The target is a DNA-binding transcriptional regulator of the ArsR family, from Micrococcales. Its binding site is formed by two helical stretches and nearby loops, which present small hydrophobic side chains among polar and charged ones.

Target sequence: MIWSQSGKTREIDLQVRTLAHPGRSELRLDAVLSALSDPVRRQIVSQLADVPGEQACSAFQLPVSKSTSTHHFRVLREAGVIEQHYRGTAILNSLRAADLEAQFPGLLRAVLQAAIKEASATATAARPQAGQLNAEV

The starting design, a 63-residue minibinder with two helices: QKKRLSKKEAEKFLRKMRKQMKEAFKRYKKNKAKGDKDAAEISYYNKLYLYYSYRYYYRAYKQ

Computed backbone of the complex, before any changes:
């Protein structure tokens, strides 16, 4: 028998699913910076930073498909930028702000401030073509 | 390859984004009134981020 799952499904009261997260001391600068290098992921982080507590994935209006947004949340979780857990059928998200500040003081604020400056410049300089609001696959 | 949103999908997206802008501004005002300057600053950043994104997509769609 190549596979065994007996320990994973043994007790009904353990039906609360968990998702893997790096510990605070396991946060890596390159992983965090890579996770924050995408404008959709910065939008997610900005909203999580704004609202204390947890938010379901449905609380976000992102310019991408649902499958693409699920990927973005996973990237943020695996880098340790956000925490995810199941509550019933929903996945709730929260920012790991204390962990990020402990390991990388000032980093998140600097990234968010830079993202605002960039978005402002794009909004005032660009003349986008009509109908270019796209879903990413 | 990116897929273009339909007109109806784009308008729904823009309406929901505007609603989130409005909620972020309400949080800013609430946090400022409480004297929580750090929370108020973050709420204002989120409102600005949504505002610039909305303006960009609105012009791209409505032109």
């Amino acid at each position: 028998m190549i596979w065994s799952q007996s320990g994973k499904t043994r007790e009904i009261d353990l039906q609360v699913r968990t998702l893997a997260h790096p510990g605070r001391s396991e946060l890596r600068l390159d992983a965090v910076l890579s996770a924050l290098s995408d404008p959709v992921r910065r939008q997610i982080v900005s909203q999580l930073a704004d609202v204390p507590g947890e938010q379901a994935c449905s609380a976000f209006q992102l310019p991408v498909s649902k499958s693409t947004s699920t990927h973005h949340f996973r990237v943020l979780r695996e880098a340790g930028v956000i925490e995810q857990h199941y509550r019933g059928t929903a996945i709730l998200n929260s920012l790991r702000a204390a962990d990020l500040e402990a390991q990388f003081p000032g980093l998140l604020r600097a990234v968010l401030q830079a993202a605002i400056k960039e978005a402002s410049a794009t909004a005032t300089a660009a003349r986008p073509q009509a109908g270019q609001l796209n879903a990413e696959v | 390859q990116k897929k273009r949103l339909s007109k109806k999908e784009a308008e729904k997206f823009l309406r929901k984004m505007r609603k989130q802008m409005k909620e972020a501004f309400k949080r800013y005002k609430k946090n400022k009134a409480k004297g929580d300057k750090d929370a108020a600053e973050i709420s204002y950043y989120n409102k600005l981020y949504l505002y610039y994104s909305y303006r960009y997509y609105y012009r791209a769609y409505k032109q």

All structures and binding effects described here are predicted by a model, and none is an experimental finding. Each variant is compared with the parent sequence, meaning the best design up to that point. Edits are always to the binder, and the residues they contact belong to the target.

The first variant changes lysine 16 to arginine and methionine 17 to leucine. Lys16 rests against the target's Gln61, while Met17 only grazes Gln43 and Gln61. Predicted binding is essentially unchanged, so the parent sequence stays. Arg16 keeps the Gln61 contact and Leu17 remains marginal, as one might expect when each side chain keeps its character.

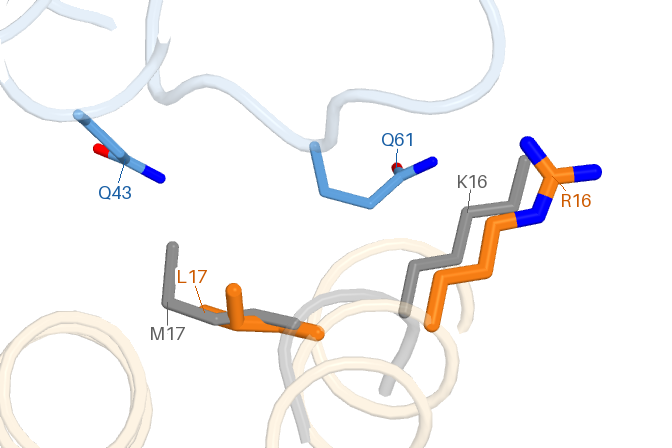
Lysine 16 to arginine and methionine 17 to leucine near the target's Gln43 and Gln61, with old side chains gray, new ones orange and target residues blue. Here and below, any dashes link polar atoms that lie close in one sampled model; the discussion ignores those that don't recur across predictions.

Next come alanine 10 to serine and lysine 16 to phenylalanine. Ala10 has no lasting contact, and Lys16 lies on the target's Gln61. By the model, this variant is less likely to bind, and it is dropped. It cannot be placed on the target with confidence. An aromatic ring may suit the polar glutamine poorly, but the serine could also be responsible.

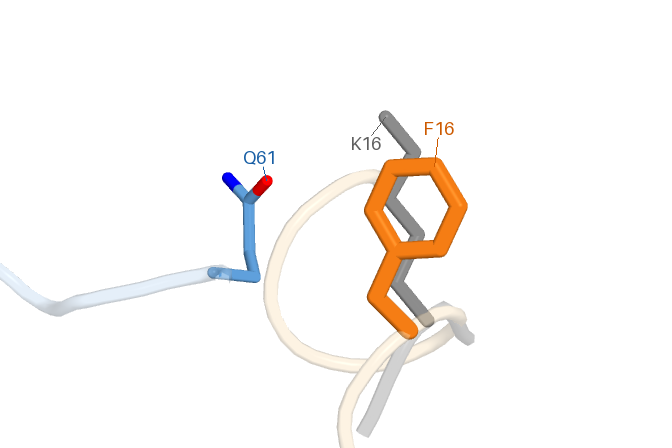
Lysine 16 to phenylalanine, beside the target's Gln61.

In the second helix, take isoleucine 42 to tyrosine and tyrosine 45 to phenylalanine. Ile42 touches the target's Ala49 and Asp50, while Tyr45 hydrogen-bonds to Gln113 and packs against it and Ile116. Predicted binding is stronger, and this becomes the parent sequence. Tyr42 lies on Ala49 and Leu112. Phe45 gives up the hydrogen bond but spreads over Arg109, Leu112, Gln113 and Ile116. Together the rings probably bury more hydrophobic surface around Leu112.

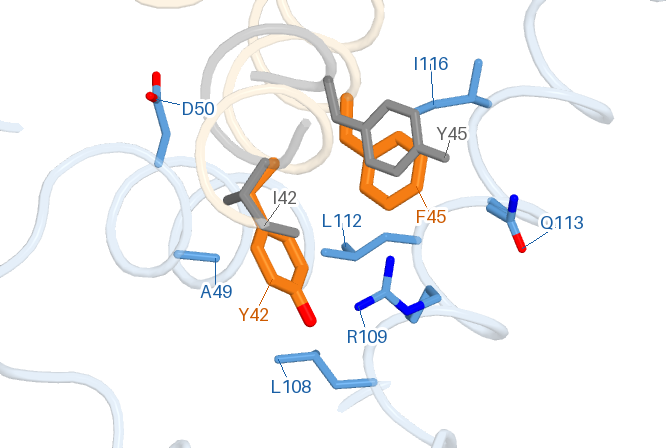
Isoleucine 42 to tyrosine and tyrosine 45 to phenylalanine, with the target's Ala49, Asp50, Arg109, Leu112, Gln113 and Ile116.

Another variant pairs phenylalanine 13 to tyrosine with arginine 59 to lysine. Phe13 covers the target's loop at Gln61, Leu62 and Pro63, whereas Arg59 just brushes Thr122 and Thr124. The model gives weaker binding, and neither edit is kept. Lys59 hydrogen-bonds to the backbone of Ala123, but Tyr13 leaves Gln61. The binder also shifts, and its Glu41 and Phe45 stop packing against Arg109. That displacement may explain the loss, though either edit could cause it.

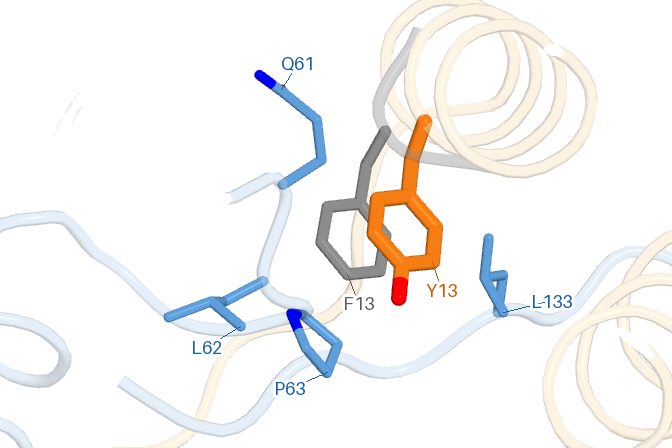
Phenylalanine 13 to tyrosine, with the target's Gln61, Leu62, Pro63 and Leu133.

Now consider glutamate 41 to arginine and tyrosine 49 to phenylalanine. Glu41 forms a salt bridge with the target's Arg109. Tyr49 hydrogen-bonds to the backbone of Pro39 and touches Arg42, Gln43, Ala115 and Ile116. The variant is about as likely to bind, by the model, and the parent sequence stands. Arg41 finds no stable partner, and Phe49 sits on Gln43 and Ser46. Apparently neither the salt bridge nor the hydrogen bond is essential.

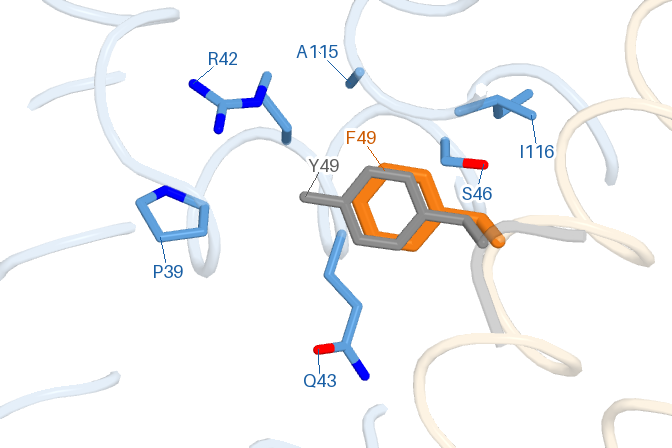
Tyrosine 49 to phenylalanine, among the target's Pro39, Arg42, Gln43, Ser46, Ala115 and Ile116.

The following edits are glutamate 41 to proline and leucine 50 to glutamate. Glu41 pairs with the target's Arg109, and Leu50 scarcely reaches Gln43. Predicted binding is far weaker, and both are discarded. No reliable complex emerges. Since the salt bridge appears dispensable, likelier causes are proline disturbing the helix or a new charge at a hydrophobic position.

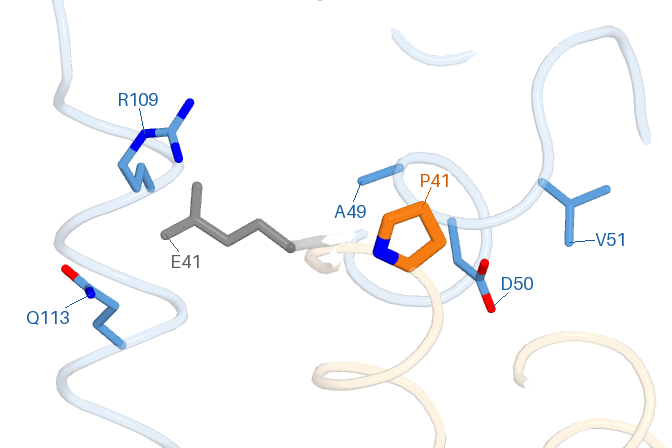
Glutamate 41 to proline, laid onto the parent's pose, near the target's Asp50, Arg109 and Gln113.

The next variant has alanine 24 to serine and tyrosine 52 to phenylalanine. Ala24 is just within reach of the target's Asp50, and Tyr52 lies along Ile116, Ala119, Ser120 and Ala123. The model finds it more likely to bind, making it the new parent sequence. Ser24 donates a hydrogen bond to Asp50, joining the binder's Arg27, Ser43 and Asn46 around that carboxylate. Phe52 keeps the same neighbors without a hydroxyl to bury. Either change could plausibly help.

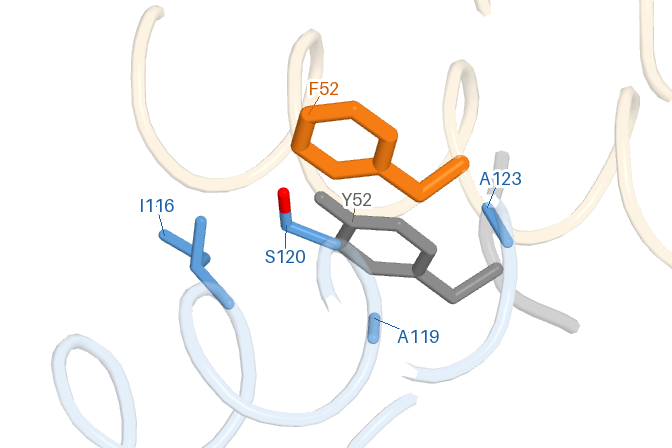
Tyrosine 52 to phenylalanine, against the target's Ile116, Ala119, Ser120 and Ala123.

A broader variant combines leucine 5 to methionine, phenylalanine 13 to tyrosine, arginine 18 to tyrosine and tyrosine 56 to glycine. On the target, Leu5 touches Leu133, Phe13 covers Gln61 through Pro63, and Tyr56 meets Thr122 and Pro128; Arg18 has no steady partner. Predicted binding strengthens, and all the edits carry forward. Tyr13 packs on Leu62 and Pro63, Met5 and Gly56 only skim the target, and Tyr18 stays free. These thinner contacts do not explain the gain. Tyr13 has now appeared in both a loss and a gain, so its context seems to matter.

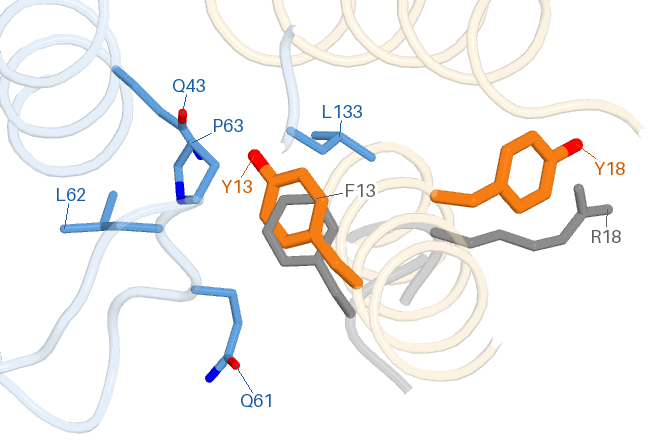
Phenylalanine 13 to tyrosine and arginine 18 to tyrosine, with the target's Gln43, Gln61, Leu62, Pro63 and Leu133.

Then come lysine 16 to serine and tyrosine 49 to methionine. Lys16 leans on the target's Gln61, and Tyr49 on Gln43, Ala115, Ile116 and Ala119. This variant is more likely to bind, by the model, and replaces the parent sequence. Ser16 retains Gln61, while Met49 meets Arg42, Ser46 and Ile116. The binder shifts, its Tyr13 gaining a hydrogen bond to Gln43 and its Arg55 reaching Ala123. The slimmer side chains may allow this new seating.

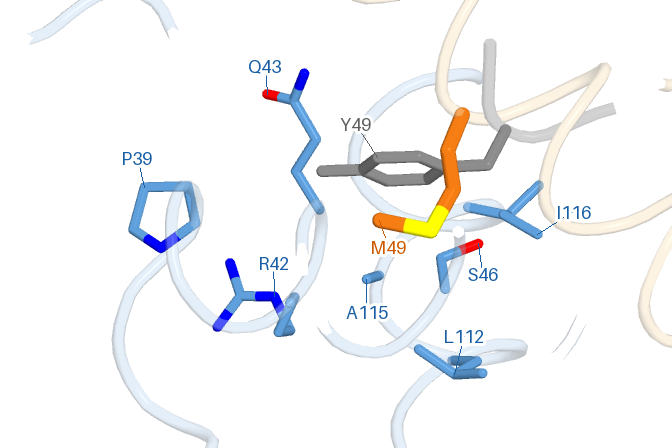
Tyrosine 49 to methionine, with the target's Arg42, Gln43, Ser46, Ala115 and Ile116.

Consider tyrosine 13 to tryptophan, arginine 27 to asparagine, glutamate 41 to aspartate and phenylalanine 45 to lysine. Tyr13 holds the target's Gln43 and the Gln61 loop, Arg27 and Glu41 form salt bridges to Asp50 and Arg109, and Phe45 covers the Leu112 patch. Binding weakens sharply in the prediction, and the variant is set aside. The model finds no convincing placement. Lysine on a hydrophobic patch beside Arg109 looks unfavorable, as does removing Asp50's charged partner, but the effects cannot be separated.

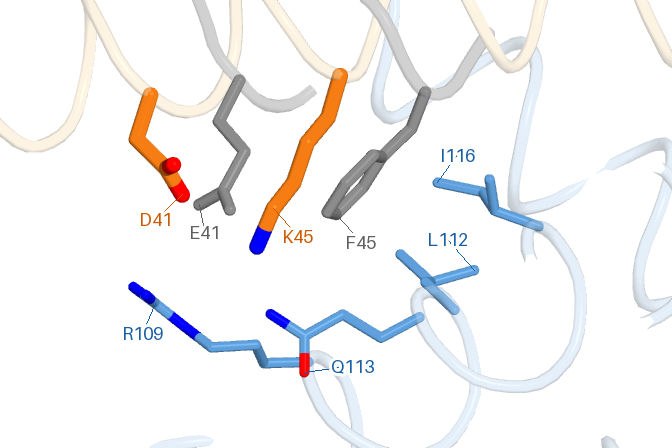
Phenylalanine 45 to lysine and glutamate 41 to aspartate, with the target's Arg109, Leu112, Gln113 and Ile116.

The next edits are glutamine 1 to serine and tyrosine 18 to arginine. Gln1 is off the interface, while Tyr18 in the current parent touches the target's Leu133. Predicted binding holds level, and the parent sequence is retained. Neither new residue keeps a contact, suggesting that the touch on Leu133 is worth little.

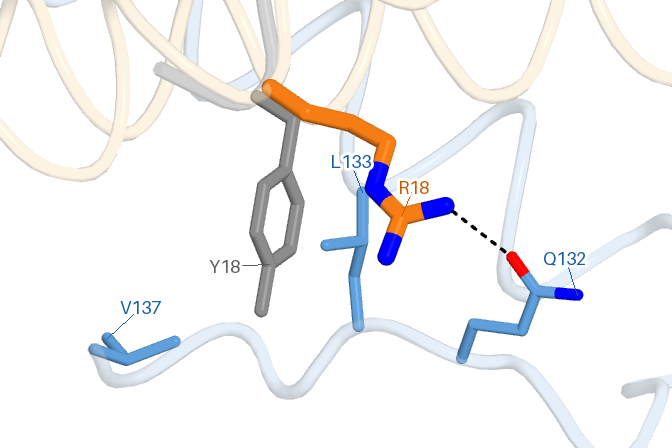
Tyrosine 18 to arginine, near the target's Gln132, Leu133 and Val137.

Further along are serine 53 to leucine and arginine 55 to leucine. Ser53 makes no regular contact, and Arg55 rests on the target's Ala123. The model predicts stronger binding, so both enter the parent sequence. Leu53 reaches Gln43 and Leu55 keeps Ala123. The binder's Tyr13 now also packs against Gln43, and its Phe52 trades Ala123 for Ile116. The leucines probably add nonpolar packing and may also steady the helix.

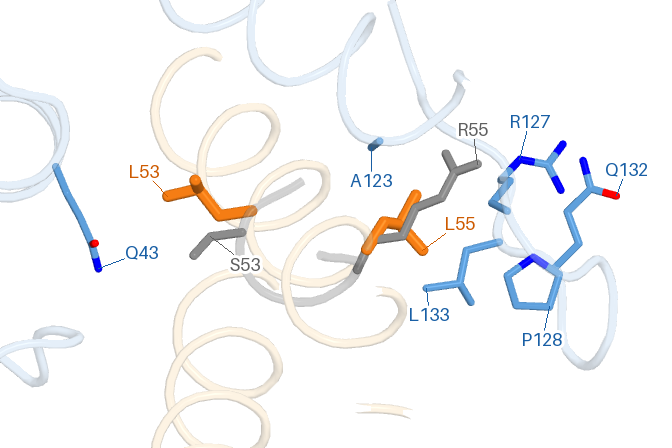
Serine 53 to leucine and arginine 55 to leucine, with the target's Gln43, Ala123, Arg127 and Pro128.

Another variant carries arginine 27 to lysine, tyrosine 44 to arginine, leucine 53 to tyrosine and arginine 59 to asparagine. Arg27 engages the target's Asp50 and Val51, Tyr44 has no partner, and Leu53 touches Gln43. Arg59 hydrogen-bonds to the backbone of Ala126 and lies along Ala126 through Pro128. By the model, binding is much less likely, and the edits are rejected. Lys27 keeps the salt bridge but packs less, Arg44 stays free, and Tyr53 moves to Ala119. Asn59 touches only Ala126, without the hydrogen bond. The looser hold on this loop is one possible cause.

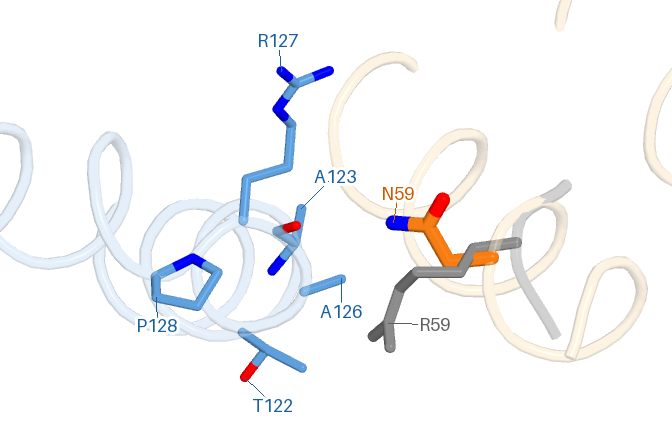
Arginine 59 to asparagine, beside the target's Ala126, Arg127 and Pro128.

Now take methionine 49 to tyrosine and lysine 62 to arginine. Met49 currently touches only the target's Ile116, and Lys62 has no fixed contact. There is no appreciable change in predicted binding, so the parent sequence remains. Tyr49 spans Arg42, Gln43, Ser46, Ala115, Ile116 and Ala119, while Arg62 brushes Gln129. Broader contact need not mean stronger predicted binding, and position 49 seems to accept either side chain.

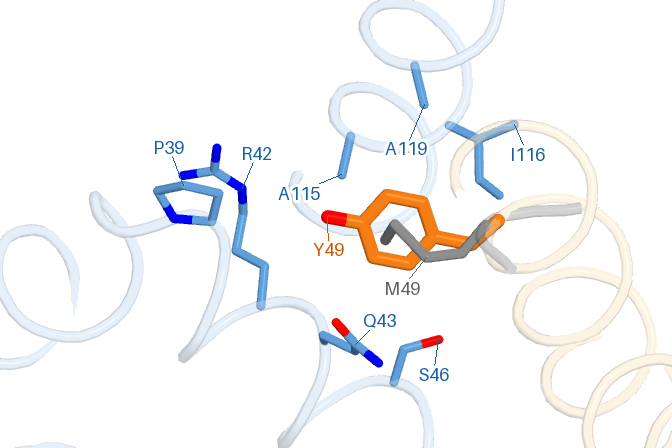
Methionine 49 to tyrosine, among the target's Arg42, Gln43, Ser46, Ala115, Ile116 and Ala119.

The next pair is leucine 48 to tyrosine and tyrosine 54 to valine. Leu48 sits against the target's Ile116, and Tyr54 lies outside the interface. Predicted binding is weaker, and the pair is not kept. Tyr48 hardly meets Ile116, the binder's Met49 leaves it too, and Val54 touches no target residue. Uncovering Ile116 may be costly, although valine could also destabilize the helix.

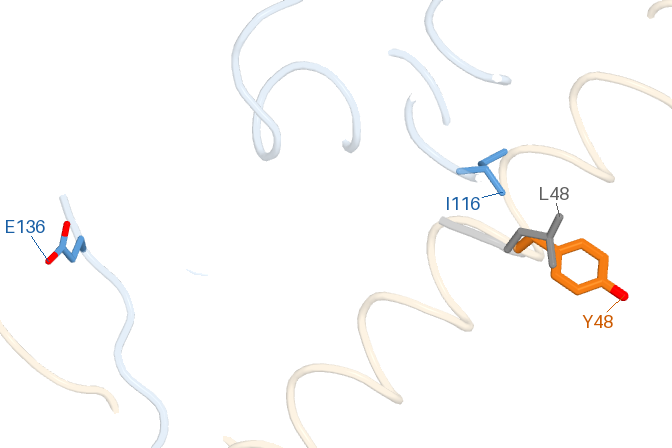
Leucine 48 to tyrosine, with the target's Ile116 and Glu136.

A further variant joins serine 24 to glycine, tyrosine 42 to phenylalanine, leucine 48 to glutamine and tyrosine 54 to tryptophan. Ser24 hydrogen-bonds to the target's Asp50, Tyr42 covers Ala49 and Leu112, Leu48 meets Ile116, and Tyr54 has no partner. The model rates it far less likely to bind, leaving the parent sequence in place. Phe42 keeps its neighbors and adds Arg109, and Trp54 stays clear. However, Gly24 loses the hydrogen bond, and Gln48 puts a polar amide against Ile116. Both may contribute, as may a shift that takes the binder's Tyr57 off Pro63.

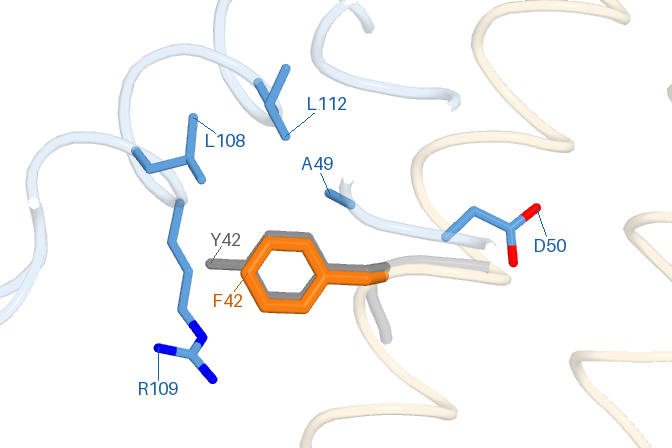
Tyrosine 42 to phenylalanine, with the target's Ala49, Asp50, Arg109 and Leu112.

Next are tyrosine 13 to alanine and arginine 27 to alanine. Tyr13 links the target's Gln43 to the Gln61 loop, and Arg27 pairs with Asp50 while resting on Val51. Predicted binding falls steeply, and the variant is abandoned. Its position on the target becomes uncertain. Alanine can replace neither the ring nor the charge, so at least one of these side chains is probably an anchor.

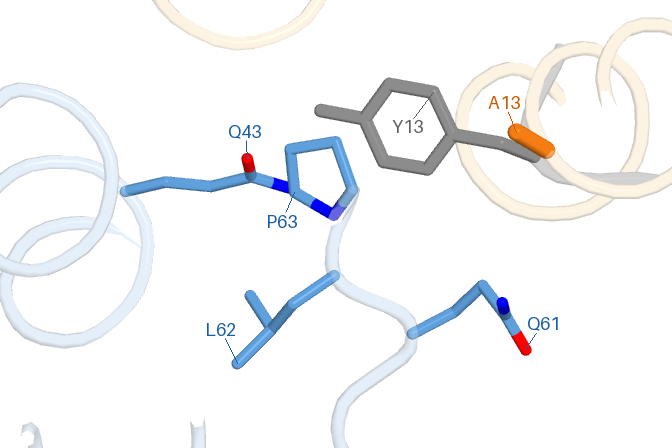
Tyrosine 13 to alanine, laid onto the parent's pose, with the target's Gln43, Gln61, Leu62 and Pro63.

Take also phenylalanine 45 to methionine and tyrosine 51 to histidine. Phe45 touches the target's Arg109, Leu112, Gln113 and Ile116, while Tyr51 makes no steady contact. The model sees little difference in binding, and the parent sequence is unchanged. Met45 keeps Leu112 and Ile116, His51 stays free, and the binder's Glu41 gains a hydrogen bond to Gln113. Hydrophobic cover at position 45 seems to matter more than a ring.

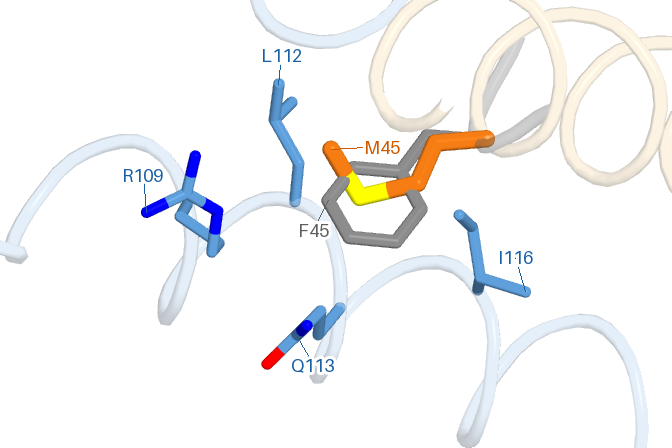
Phenylalanine 45 to methionine, with the target's Arg109, Leu112, Gln113 and Ile116.

The best design overall is the parent sequence that acquired Leu53 and Leu55. Its predicted binding is far stronger than that of the starting design, and the model is confident in its interface.

Final sequence: QKKRMSKKEAEKYLRSMYKQMKESFKRYKKNKAKGDKDAAEYSYFNKLMLYFLYLGYYRAYKQ

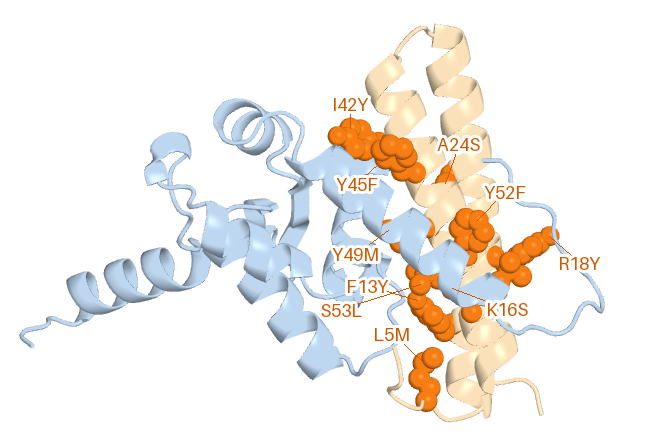
The final complex, with the target pale blue, the binder pale orange and side chains that differ from the start shown as orange spheres.

For this target, the predictions favor a hydrophobic helix face laid over its Leu112, Ile116, Ala119 and Ala123. On the binder, that means tyrosine at 42, phenylalanine or methionine at 45, leucine at 48, methionine or tyrosine at 49, phenylalanine at 52 and leucine at 55. Beside this face, the target's Asp50 is best met by the binder's Arg27 and the hydrogen-bond donors Ser24, Ser43 and Asn46. The binder's Tyr13 and Leu53 cover the target's Gln43, its Tyr13 and Tyr57 rest on Pro63, and its Arg59 holds the Ala126 loop. The salt bridge from the binder's Glu41 appears optional.

The predictions argue against polar or charged residues at binder positions 45 and 48, proline or glycine at 41 and 24 respectively, alanine at 13, and replacing Arg27 or Arg59. Because every variant combines edits, these preferences are inferences from groups of changes.